# Nanobody design against a Sphingobacteriaceae sulfurtransferase

Target sulfurtransferase: MKQLILGVLLLFTLEAVMAQEKTTNLLPFETFEKKLLAAGPDPQILDARSEEEFIQNHVKGALNVSDEKQFKSIVSKLRKEAPVFIYSIGNGRSAKLAAVLRALHFKEVYEFPGGLSKWIAQGKPVESTVGDGLSLAGFNEQITSEKLVLVDVGSRYCGGCKKLKPIVEKLAEENKDKLKLVNIEAYDNKQLTKALAVDALPTLILYKGKEVVWKKHGLSSEEEILTELNKHKI

Starting nanobody, numbered sequentially along the chain: EVQLQASGGGLVQPGGSLRLSCAASGITSSILAMSWYRQAPGKQREVVATILSDGITSYQDSVEGRFTISRDMAKNTVYLQMNSLKPEDTAVYFCNAVTFRGGLDEYWGQGTQVTVSS

All structures and binding changes described here were computed predictions, not measurements.

## 1. S35R and S53T

The S35R/S53T mutant was predicted to be a weaker binder than the starting design, which remained the working design. In CDR1, Ser35 had only grazed target Ala103, while Ser53 in CDR2 had hydrogen-bonded to target Glu68. A long, charged arginine may have been hard to accommodate, but the mutant had no reliable pose in which to check this.

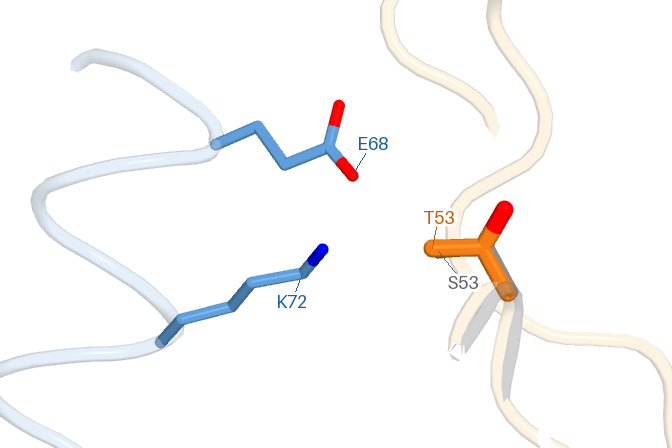
S53T laid onto the earlier pose near target Glu68 and Lys72, with the old side chain gray, the new one orange and target residues blue. These views use one predicted model apiece and draw its polar contacts as dashes; the text goes by what most predictions agree on, which may be fewer bonds.

## 2. L52F and E106D

L52F with E106D bound worse in the prediction and was dropped. Leu52 in CDR2 had packed against target Leu104, and Glu106 in CDR3 had only brushed target Lys96 and Ala99. The rigid ring might have crowded a snug contact, although the uncertain placement left either mutation suspect.

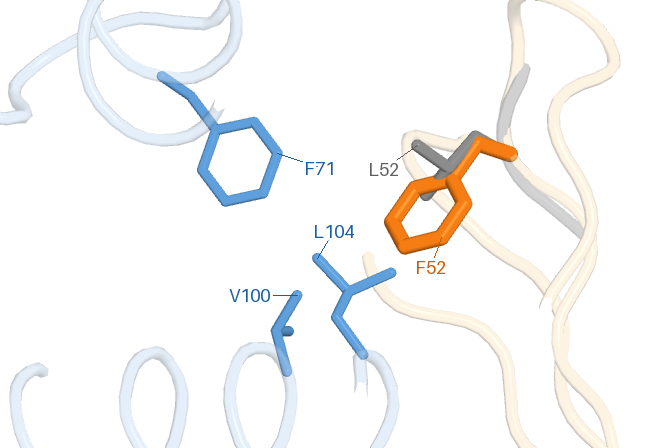
L52F laid onto the earlier pose beside target Phe71, Val100 and Leu104.

## 3. S58T and F100Y

Carrying S58T and F100Y, the modelled complex appeared less stable than the working design. Ser58 in CDR2 had hydrogen-bonded to target His105, and Phe100 in CDR3 had rested on target Val65, Ser66, Asp67, Glu68 and Phe71. The mutations added only a methyl and a hydroxyl, yet no dependable pose emerged. Neither was kept.

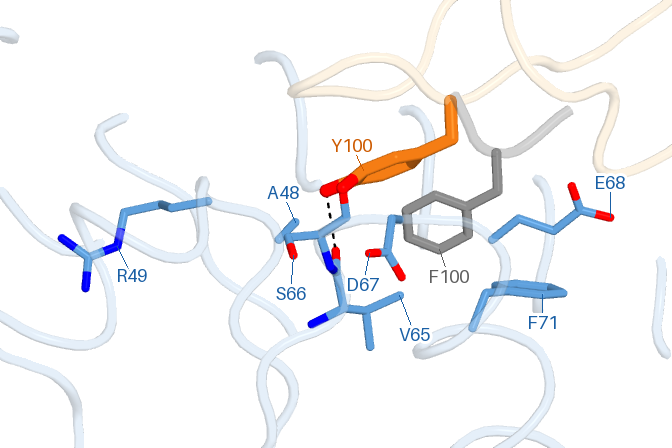
F100Y with target Val65, Ser66, Asp67, Glu68 and Phe71.

## 4. Y59L

With Y59L in place, the binder was predicted to roughly match the working design, which stayed unchanged. Tyr59 in CDR2 had hydrogen-bonded to target His105 through its backbone. Leu59 hardly reached that histidine, but the backbone of binder Gln60 took over the bond, suggesting that the aromatic ring was dispensable.

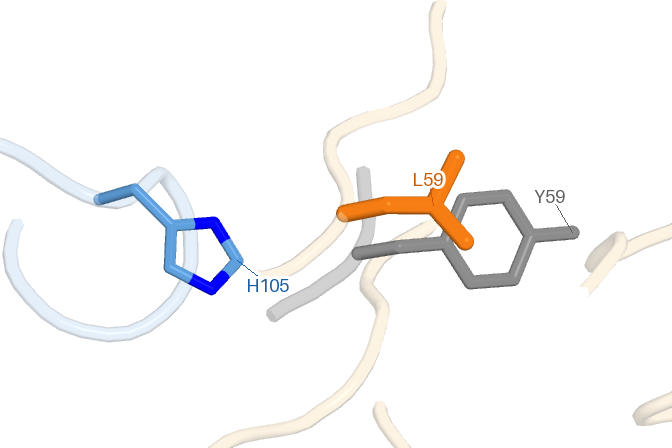
Y59L beside target His105.

## 5. T50V, Y59S and F100K

Together, T50V, Y59S and F100K were a predicted setback and were discarded. Thr50 in CDR2 had packed on target Ala103 and hydrogen-bonded to its backbone. Valine has a similar shape but no hydroxyl, while lysine removed the broad ring at binder position 100. Both were plausible costs, but without a trustworthy pose they could not be separated from each other or from Y59S.

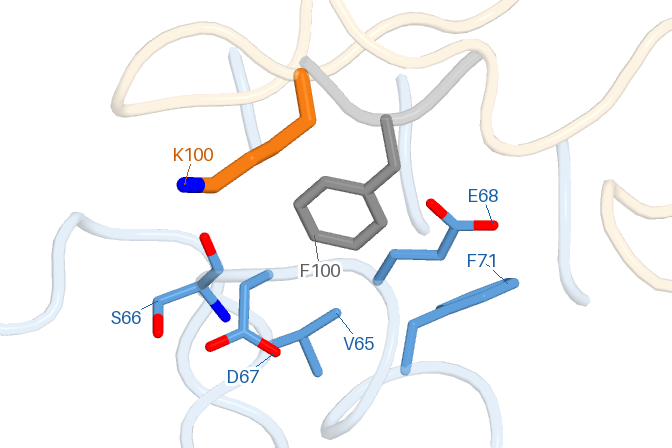
F100K with target Val65, Ser66, Asp67, Glu68 and Phe71.

## 6. L32S, L52W and G103K

For L32S, L52W and G103K, the computed verdict was a loss, and the working design stood. Serine removed much of the CDR1 side chain that had packed on target Glu68 and Phe71. Tryptophan added bulk where Leu52 had met target Leu104, and lysine replaced a flexible CDR3 glycine that had skimmed target Arg93. The mutant could not be placed reliably, so the cause stayed open.

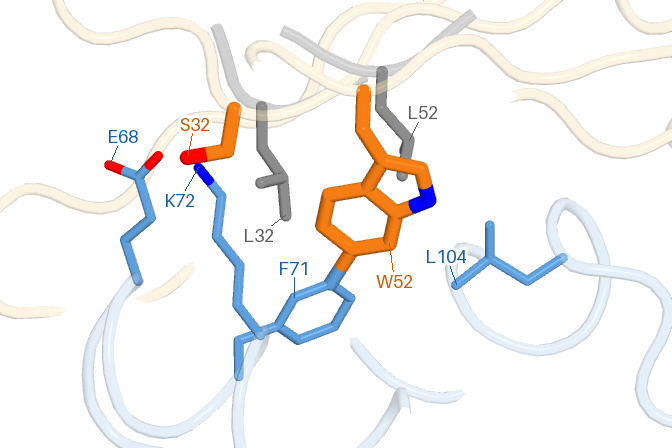
L52W and L32S with target Glu68, Phe71, Lys72 and Leu104.

## 7. L32I

The L32I mutant was predicted to be a stronger binder and became the working design. Ile32 packed on target Glu68 and Phe71, as leucine had, but the pose shifted. Binder Gln60 gained a backbone hydrogen bond to target His105, while Ser53 lost its bond to target Glu68. Branching closer to the backbone may have seated CDR1 better while preserving hydrophobic contact.

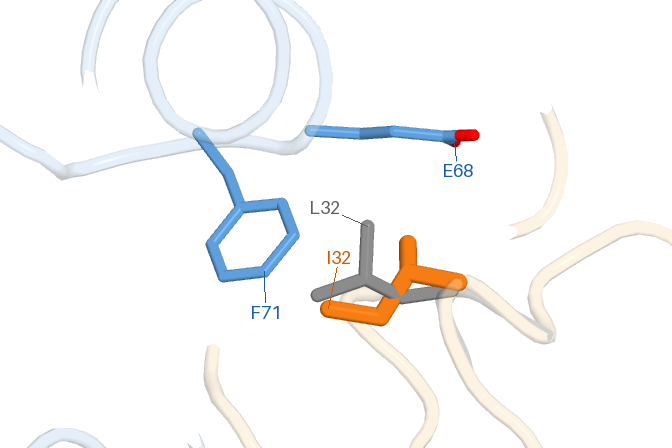
L32I beside target Glu68 and Phe71, with the old binder laid onto the new pose.

## 8. V98A and E106Q

V98A with E106Q bound better in the prediction, and both CDR3 mutations were carried forward. Val98 had packed on target Val100, which the smaller alanine scarcely reached. Glu106 had no steady contact in the working design, whereas Gln106 lightly touched target Lys96, Ala99 and Val100. The pose shifted again, and framework Arg45 gained a hydrogen bond to target Gln20. The benefit may have come from this repositioning, though neither mutation was tested alone.

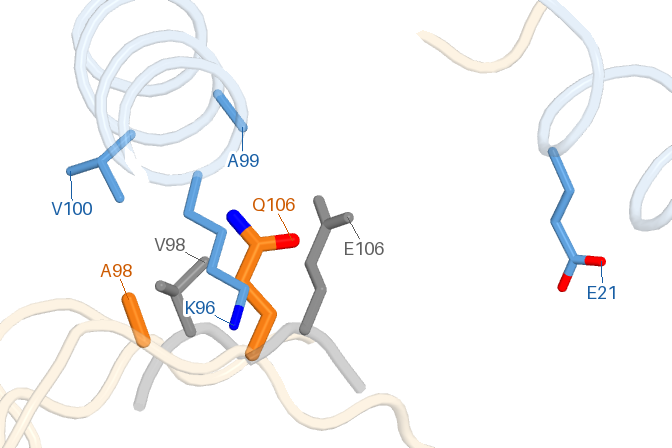
E106Q and V98A with target Glu21, Lys96, Ala99 and Val100.

## 9. F100G and L104I

Carrying F100G and L104I, the modelled complex appeared less stable, so both were rejected. Glycine gave up the ring's packing across target residues 65–68 and Phe71, forming a backbone-to-backbone hydrogen bond with Glu68 instead. In CDR3, binder Leu104 had packed on target Lys96, Leu97 and Val100. Isoleucine kept the first two and reached target Ser66, but lost Val100 and a backbone bond to Lys96.

Binder Ser53 also regained its bond to target Glu68, and the backbones of binder Gly103 and target Ser66 paired. The new hydrogen bonds apparently did not make up for the lost contacts.

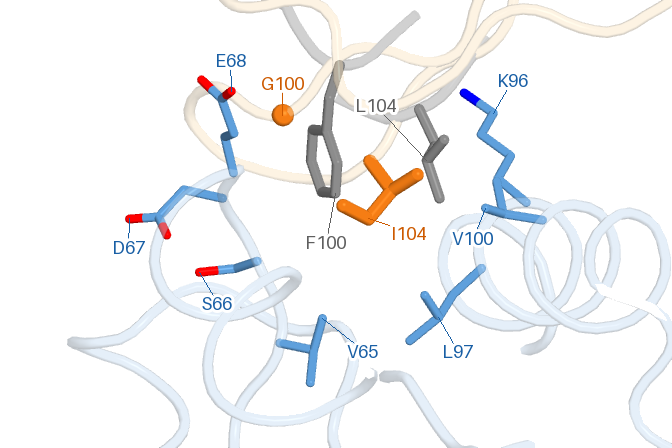
L104I and F100G with target residues 65–68, Lys96, Leu97 and Val100.

## 10. A33L and L52Q

With A33L and L52Q in place, the binder was predicted to outbind the working design and replaced it. Ala33 in CDR1 had made no steady contact, but Leu33 packed on target Leu104, as did Gln52 in place of leucine. Binder Thr50 lost its packing on that residue, Ser58 lost a bond to its backbone, and Arg45 lost its bond to target Gln20. The new leucine-to-leucine contact may have outweighed these losses, although the contribution of Gln52 was not isolated.

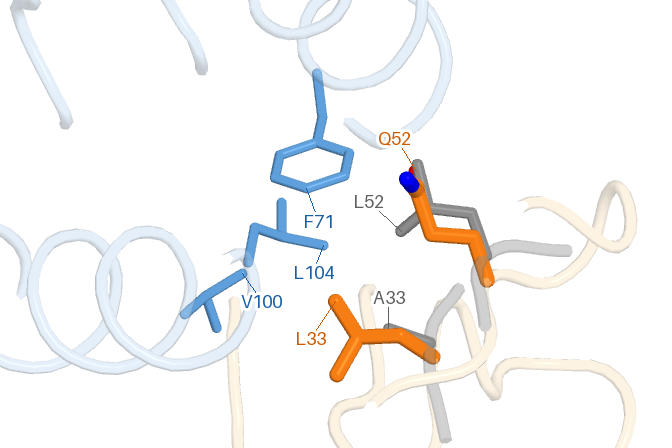
L52Q and A33L with target Phe71, Val100 and Leu104.

## 11. M34I, Y59Q and F100W

Together, M34I, Y59Q and F100W were a predicted improvement, and all three were kept. Position 34 in CDR1 had no steady target contact before or after, and Gln59 only brushed target His105, as Tyr59 by then did. Trp100 covered the same target residues as Phe100: Ser66, Asp67, Glu68 and Phe71. Its larger ring may have covered them more fully, but the unchanged contacts did not explain the gain.

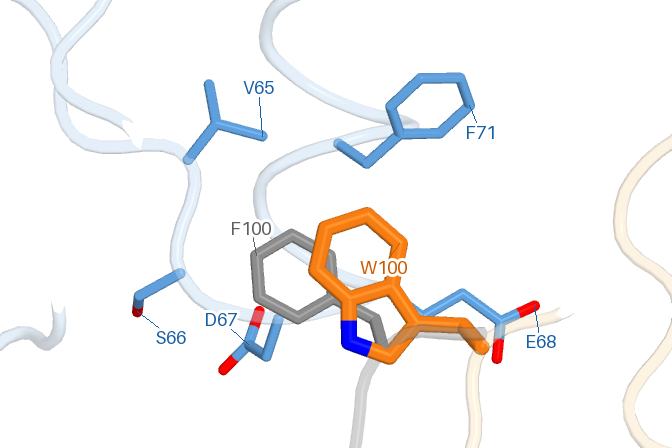
F100W with target Val65, Ser66, Asp67, Glu68 and Phe71.

## 12. L33N, S35H and S58T

For L33N, S35H and S58T, the computed verdict was a large loss, and none was retained. Asparagine put a polar group where Leu33 had packed on target Leu104, histidine added bulk near target Ala103, and threonine altered the hydrogen-bond partner of target His105. Losing the hydrophobic contact was a plausible cause, but no credible pose was available to support it.

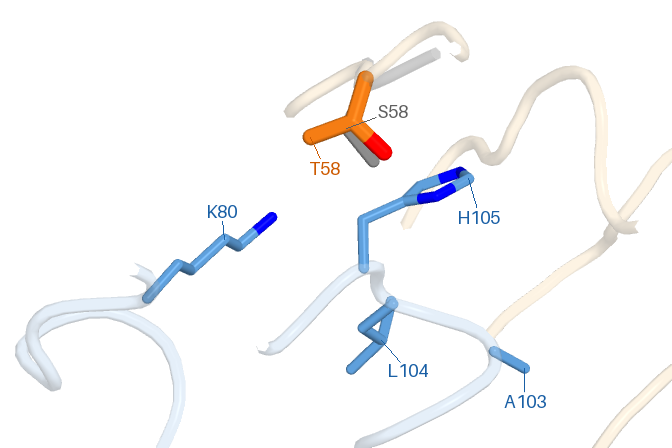
S58T with target Lys80, Ala103, Leu104 and His105.

## 13. L33G and Q59R

The L33G/Q59R mutant was predicted to be a far weaker binder than the working design and was set aside. Gly33 lost the packing on target Leu104, while Arg59, like glutamine, made only a glancing contact with target His105. Binder Val48 gained a backbone hydrogen bond to that histidine. Removing the leucine seemed the likelier cause, though the added charge could have contributed.

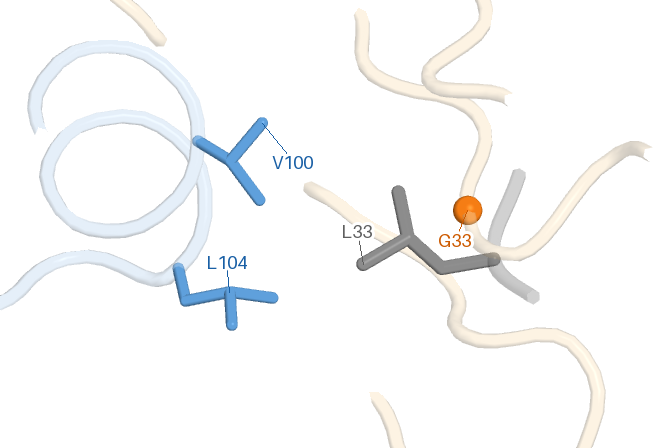
L33G with target Val100 and Leu104.

## 14. L33F

L33F alone bound far worse in the prediction and was not adopted. Leu33 had packed on target Leu104, and Phe33 extended that contact to target Val100 and Ala103. Touching more residues thus did not mean a better fit. The ring was probably too bulky or rigid for this space.

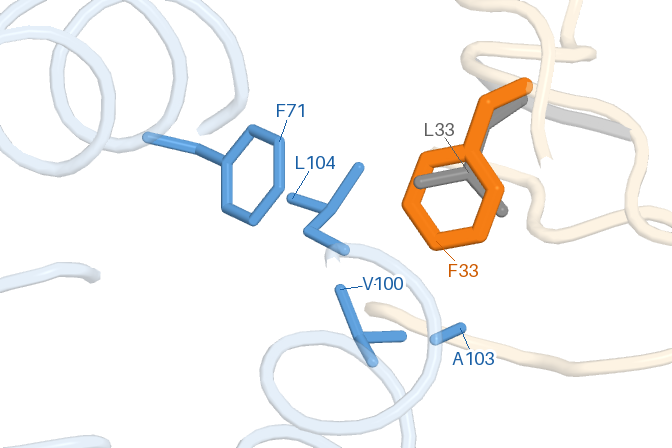
L33F with target Phe71, Val100, Ala103 and Leu104.

## The final design

The best design came from mutant 11 and carried L32I, A33L, M34I, L52Q, Y59Q, V98A, F100W and E106Q. It was predicted to bind far better than the start, with a confidently modelled interface.

Final sequence: EVQLQASGGGLVQPGGSLRLSCAASGITSSIILISWYRQAPGKQREVVATIQSDGITSQQDSVEGRFTISRDMAKNTVYLQMNSLKPEDTAVYFCNAATWRGGLDQYWGQGTQVTVSS

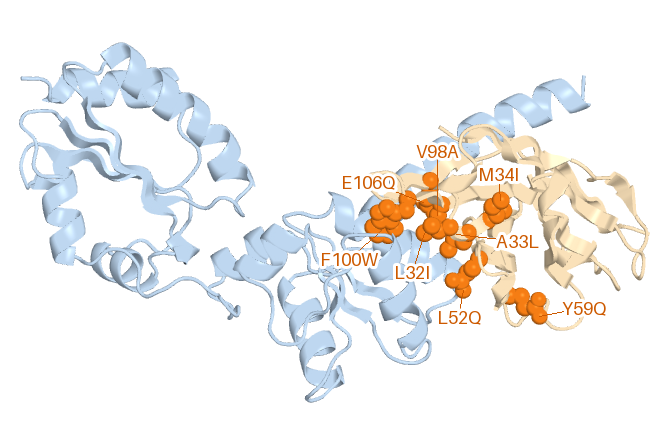
The final complex, with the target pale blue, the binder pale orange and side chains that differ from the start as orange spheres.

## What the predictions favored

The predictions favored well-fitted hydrophobic side chains at three sites. Binder Ile32 and a large aromatic at position 100 covered target Glu68 and Phe71, with Trp100 also spanning loop residues Ser66 and Asp67. A medium-sized aliphatic residue at binder position 33 met target Leu104, alongside Gln52. Binder Leu104 lay against helical target residues Lys96, Leu97 and Val100.

Polar contacts completed the modelled interface. Binder Thr50 hydrogen-bonded to the backbone of target Ala103, while Ser58 and the Gln60 backbone engaged target His105. Binder Asp105 and Asp61 formed salt bridges with target Lys96 and Lys107, respectively. Framework Gln44, Arg45 and Val47 added packing on target Gln20, Val17 and the Ala103/His105 pair, respectively. Binder position 59 tolerated both leucine and glutamine.

The clearest thing to avoid was phenylalanine at binder position 33. Glycine or asparagine there, aromatics at 52, larger residues at 35, threonine at 58, and glycine, lysine or tyrosine at 100 appeared only in disfavored combinations, so those warnings were less certain.